A tryptophan on one of the target's helices gives this site its character. It lies beside a methionine in a greasy patch, with glutamates and arginines around the rim and both ends of the chain nearby. The target is an N-acetyltransferase domain-containing protein from Acidobacteriota, possibly just one domain of it, and our binder is an 87-residue minibinder. Every structure and binding effect here is a computer prediction, with nothing measured.

Here is the target: MNIRTDLRPEDRTLLEGLLRATGFFNPRELRVALEVIDESLARGKKSEYRFLILEDEGKLIGYACWGPITVTLTSADLYWMAVHPASQGKGLGRTLLETAEMWMAREGHTRVYLETSTRQQYASTRTFYLRCGYEIVAELPDFYEPGDGKAVFVKMLPRIH

And here is the starting binder: GKKRVPAIVYFEDKDGNLFEMVAIFTEDGVEFLSEPEPVPEEQAEEVKKLAKKLPKKDKEYLKKVAEKMKEDEDSDYTPIALYLYNQ

The binder lays its strands across the target's helix. Its P6, I8, V22, Y83 and Y85 cover the area around target M102 and W103, while its E20 forms a salt bridge with target R106. To one side, binder L33 and E35 hydrogen-bond to the start of the target chain. We compare each design with the best one so far, which I'll call the parent sequence.

We begin with P6D, a predicted loss. In the parent sequence, this proline on the binder's first strand rests against target E98 and M102. With aspartate, the complex can't be modelled reliably, so we have no new contacts to read. A carboxylate is probably unwelcome between another acid and a nonpolar methionine.

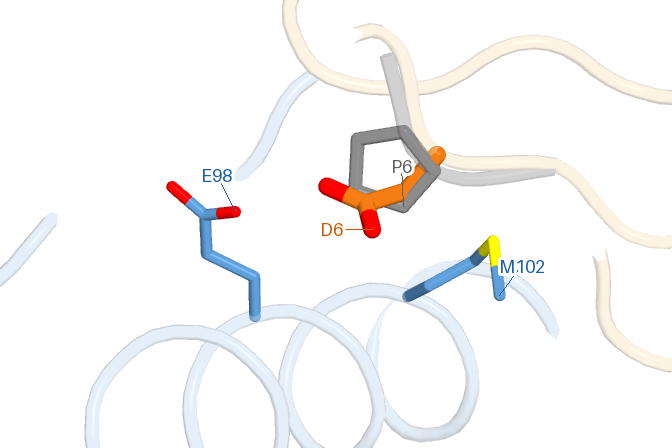
P6D overlaid on the parent's pose near target E98 and M102, with the old side chain gray, the new one orange and target residues blue. Dashes in these pictures mark polar contacts in a single prediction; the text follows the consensus of the predictions, so the two can differ.

Changing S34D and N86D together also brings a predicted loss. Both are binder loop residues: S34 grazes target N2 and I3, and N86 grazes target E98. The new pose is uncertain. An acid near E98 could be repelled, but this design can't separate the two changes.

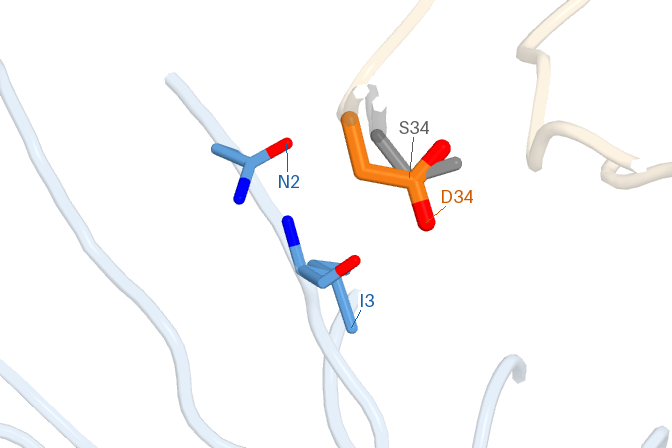
S34D overlaid on the parent's pose, with target N2 and I3.

E46F, in the binder's first helix, comes out as a predicted loss. The glutamate only brushes target H161, and the phenylalanine version has no dependable placement. So slight a contact doesn't explain the result, though an aromatic ring may have little to bury itself against here.

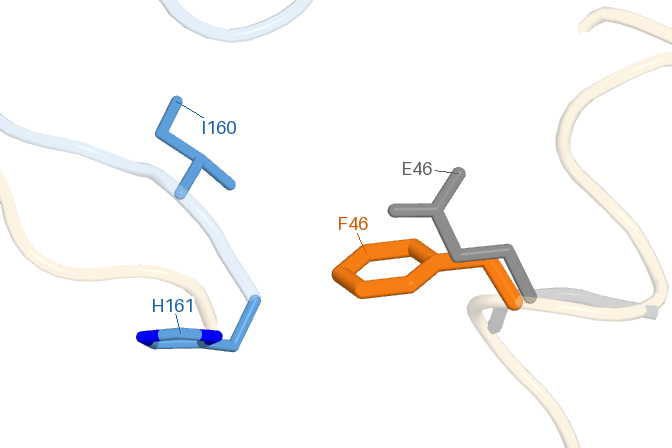
E46F overlaid on the parent's pose, with target I160 and H161.

Now take E35K, which gives a predicted gain. This binder loop residue hydrogen-bonds through its backbone to target N2 both before and after, and elsewhere binder Y85 stops packing against target E98. Neither observation accounts for the gain. Perhaps less negative charge helps in a loop whose E37 started out close to target D6. We carry K35 forward in the parent sequence.

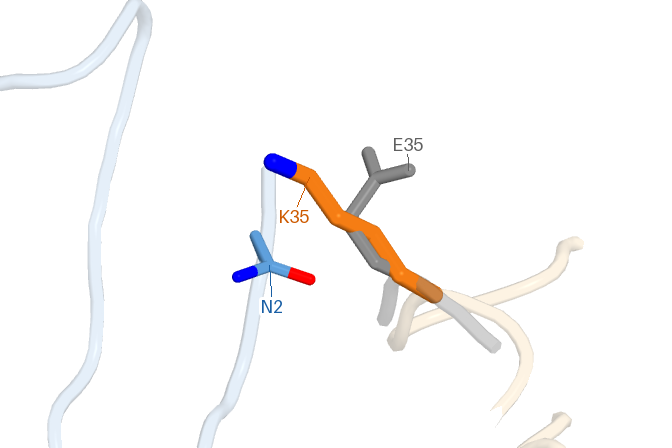
E35K beside target N2.

With E20R, we see a large predicted loss. The glutamate, on the binder's second strand, pairs with target R106, and the arginine design has no trustworthy pose. The likely reading is that we have exchanged an attraction for a repulsion.

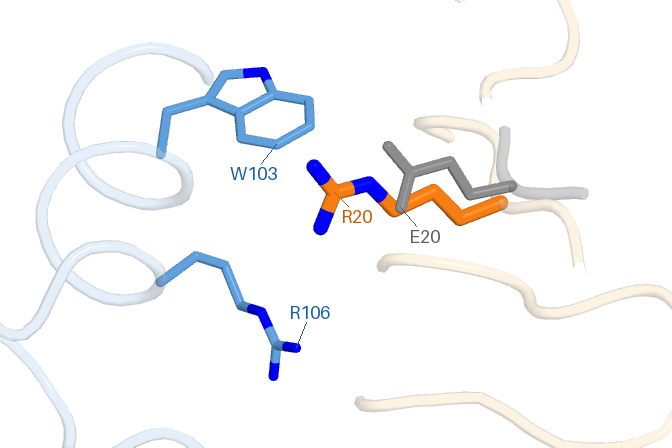
E20R with target W103 and R106.

What about E20A? The predicted loss is again large. Alanine can't make the salt bridge to target R106, and the model can't place this binder with confidence either. Since alanine is neutral, repulsion can't be the whole story: the glutamate itself seems to contribute.

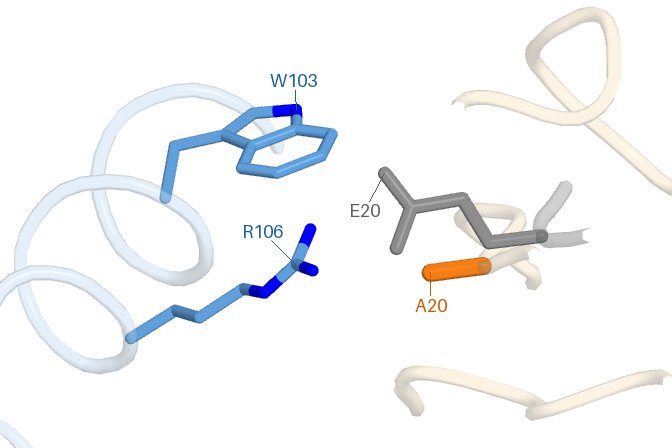
E20A with target W103 and R106.

S34E produces a large predicted loss. The binder's serine makes only glancing contact with target N2 and I3, and glutamate leaves the pose unresolved. This time position 34 changes alone. A bigger, charged side chain may disturb the neighbouring backbone hydrogen bonds to the target.

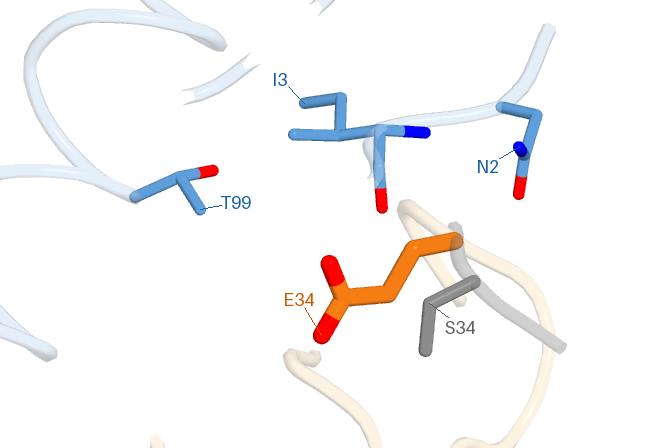
S34E with target N2, I3 and T99.

For D58K, in the binder's second helix, the result is a predicted gain. Aspartate has no lasting contact with the target, whereas lysine hydrogen-bonds to the backbone of target H161. That residue ends the modelled chain, so a long, positive hydrogen-bond donor plausibly suits it. Binder L84 also picks up a backbone-to-backbone hydrogen bond with H161, and binder K35 settles against target N2, while binder P6 slips off target E98. K58 joins the parent sequence.

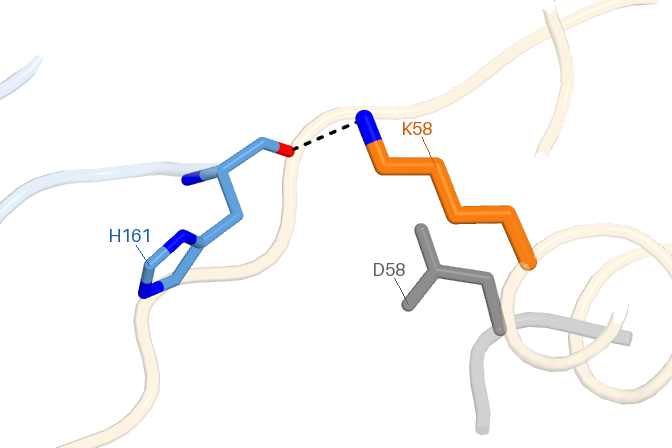
D58K beside target H161.

At the same position, K58E registers a predicted loss. The hydrogen bond to target H161 disappears, along with the one from binder L84, and binder K35 and V22 stop packing against target N2 and M102, respectively. Binder P6 returns to target E98, and binder E20 regains contact with target W103 and R106, but that doesn't compensate. Both acids trail lysine here, which suggests that charge or hydrogen-bond donation matters beyond reach alone.

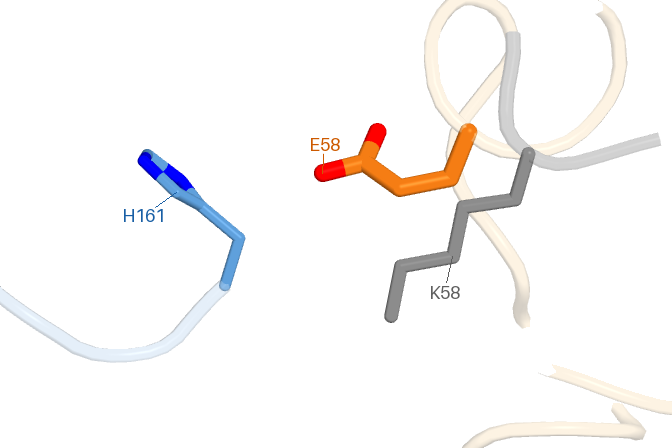
K58E beside target H161.

E20K leads to a large predicted loss, with no credible pose. In the current parent sequence, binder E20 just skims target W103 and shows no steady salt bridge, so its contacts give little warning. Yet arginine, alanine and lysine all fare badly, and I infer that negative charge near target R106 is valuable even when the bridge comes and goes.

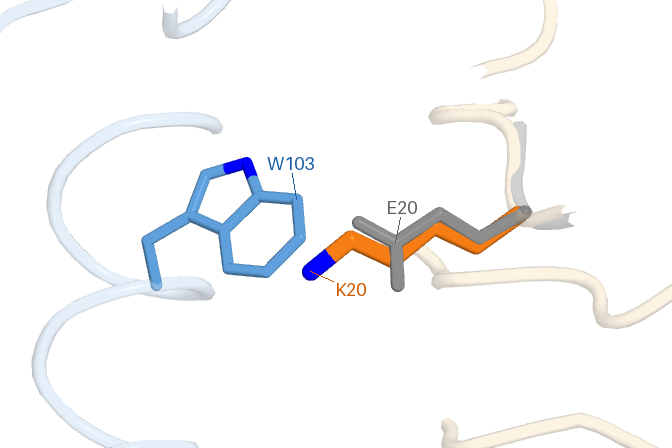
E20K overlaid on the parent's pose, with target W103.

Next come P6L and Y83Q together, and the predicted gain is large. At binder position 6, proline's packing against target M102 gives way to leucine's against target E98. On the binder's fourth strand, Y83 lies against target I160 and H161, while glutamine keeps only I160. Binder I8 now reaches I160 too, and binder E20 recovers its packing on target W103 and its bridge to R106. Leucine may make a more regular strand, and the slimmer glutamine may let the target's tail sit closer, but we can't divide the credit. Both changes enter the parent sequence.

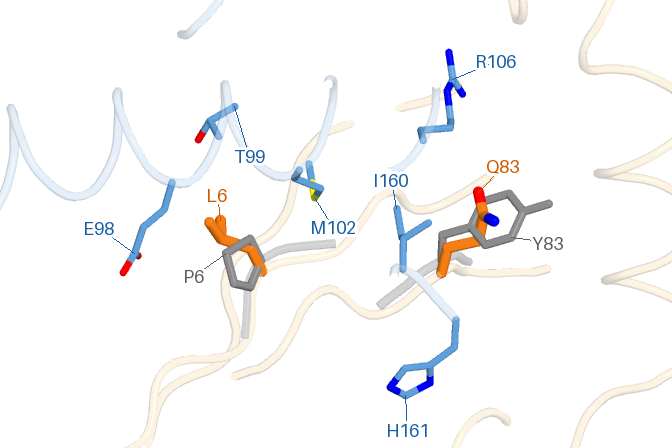
P6L and Y83Q with target E98, T99, M102, R106, I160 and H161.

Q87N makes no appreciable difference to the prediction. The binder's terminal residue gives up packing against target P158 and hydrogen-bonds to target E98 and K155 instead. This looks like an even trade, perhaps because water competes for such exposed hydrogen bonds. We keep Q87.

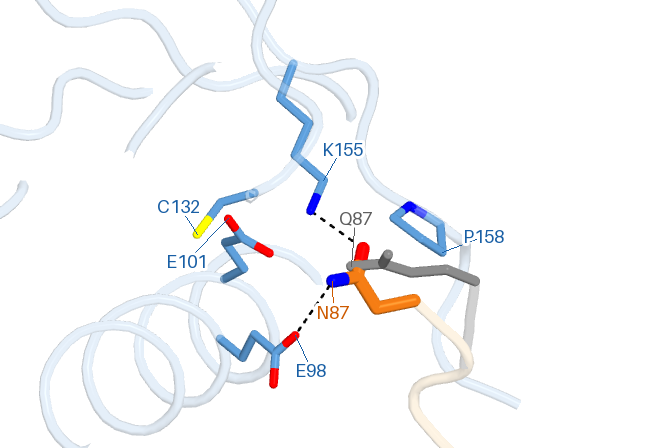
Q87N with target E98, E101, C132, K155 and P158.

F32L, on the binder's third strand, is predicted to be neutral. Either side chain scarcely meets target M1, so the interface seems to have little use for the ring. The parent sequence stands.

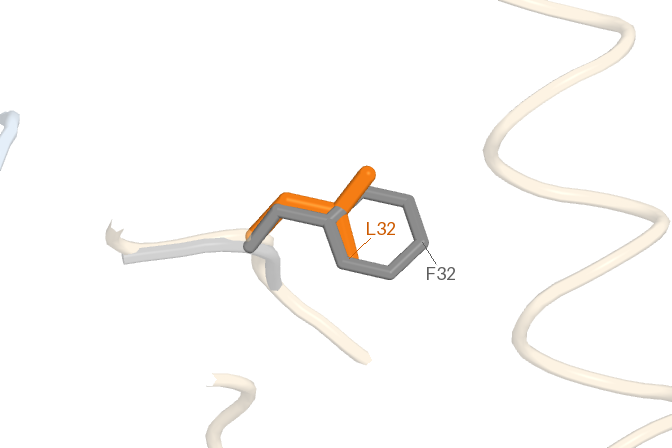
F32L, with no target residue close enough to draw.

Combining L84I with Q87N leaves the prediction essentially level. Binder I84 keeps the backbone hydrogen bond to target H161 but loses leucine's packing there, and binder L6 adds contact with target M102. Notice that binder N87 leaves target P158 and this time finds no regular partner, so its earlier hydrogen bonds look fragile. Neither change is kept.

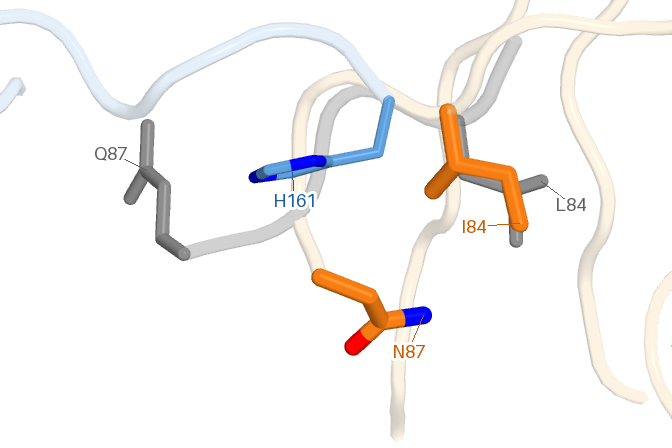
L84I and Q87N with target H161, the old binder overlaid on the new pose.

A predicted loss follows from V22I with Q43E. On the binder's second strand, isoleucine keeps valine's contacts with target T99, M102 and W103 and adds I3. In the first helix, binder Q43 lies against target R106, but glutamate loses that contact. Binder E20 also comes off target W103. Crowding at 22 or the new charge at 43 could be responsible.

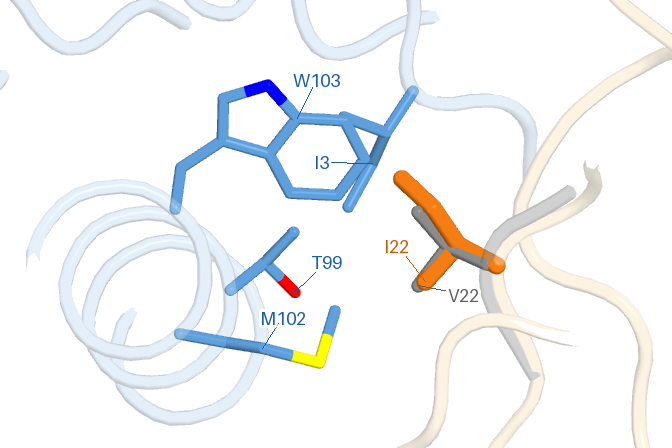
V22I with target I3, T99, M102 and W103.

L54V yields neither a predicted gain nor a loss. This binder loop position has no persistent target contact with either residue, so a conservative swap understandably matters little. L54 stays.

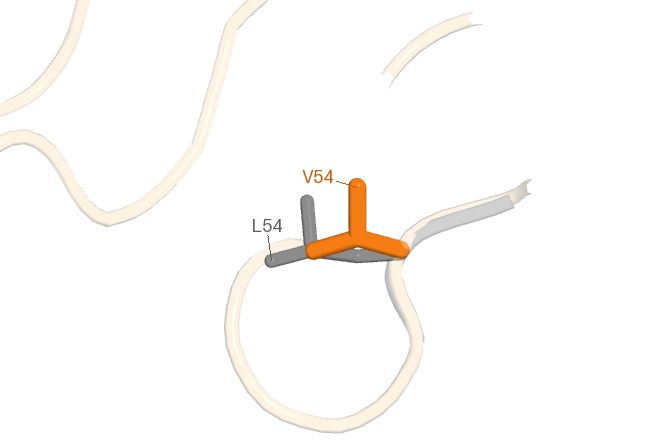
L54V, with no target residue near enough to show.

Pairing S34N with Q43E ends in a predicted loss. Binder N34, like serine, hardly engages target N2 and I3. Binder E43 now replaces glutamine's packing with a salt bridge to target R106, and binder R4, L6 and L33 gain packing against target R94, T99 and T95, respectively. However, binder Y10 loses its hydrogen bond to R106, and binder E20 again leaves target W103. A second acid may disrupt the arrangement around that arginine, although Q43E is never tested alone.

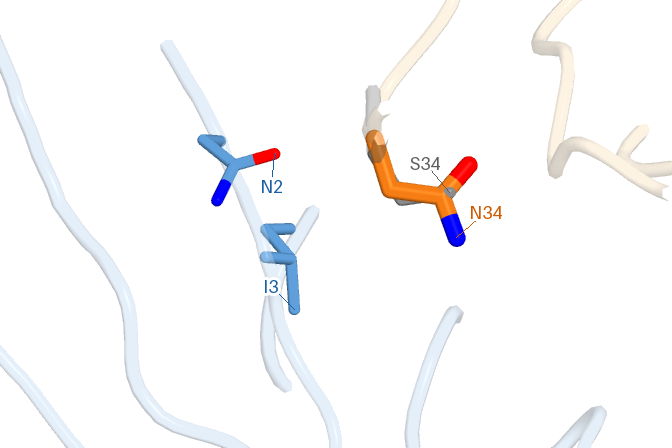
S34N with target N2 and I3.

L6K shows a large predicted loss. Where the binder's leucine packs against target E98, lysine forms a salt bridge with it and touches target M102 and P158. But the interface shifts. Binder S34 meets target W103, and binder K35 contacts target I3 and R4. Meanwhile, the binder's own R4 loses its hydrogen bond to target T95 and moves away from R94, and binder I8 lets go of target I160. Taken with P6D, this suggests that position 6 is too enclosed for either charge.

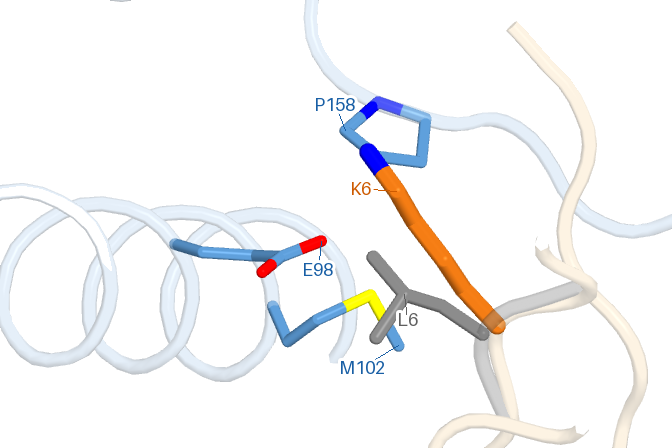
L6K with target E98, M102 and P158, the old binder overlaid on the new pose.

The best design overall carries P6L, E35K, D58K and Y83Q. It is a large predicted gain over the start, and its interface is modelled with confidence.

Its sequence is: GKKRVLAIVYFEDKDGNLFEMVAIFTEDGVEFLSKPEPVPEEQAEEVKKLAKKLPKKKKEYLKKVAEKMKEDEDSDYTPIALQLYNQ

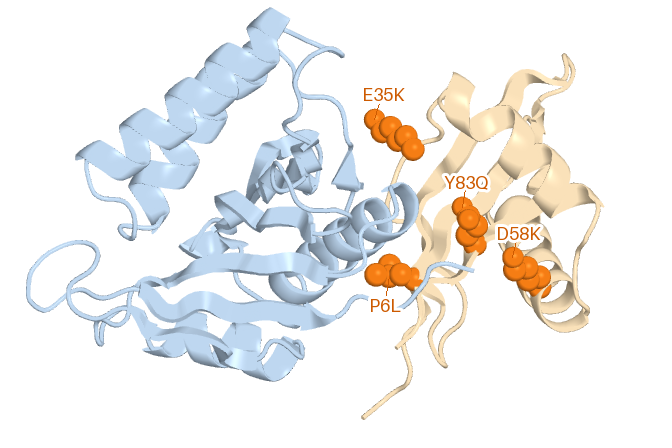
The final complex, with the target pale blue, the binder pale orange and side chains that differ from the start as orange spheres.

So what does this target want? The predictions favor a nonpolar centre, with binder I8 and V22 over target M102 and W103, L6 against target E98, and Y85 covering target M102 and P158 while hydrogen-bonding to E101. I8 and Y85 are never varied, so their case rests on contacts alone. Target R106 calls for glutamate at binder position 20, accompanied by the neutral Y10 and Q43.

At the edges, the predictions favor holding both ends of the target chain. Binder L33 and K35 make backbone hydrogen bonds at its start, with a small serine between them. Binder K58 and the L84 backbone hold target H161, though that end may differ in a longer protein. Glutamine at binder 83 does well beside target I160, at least together with L6, while positions 32, 54, 84 and 87 tolerate conservative changes.

The predictions argue against a charge at binder position 6, removing the acid at 20, acids at 34, 35 or 58, and phenylalanine at 46, and more tentatively against an acid at 43. Above all, they favor a new salt bridge only if it leaves the surrounding interface intact.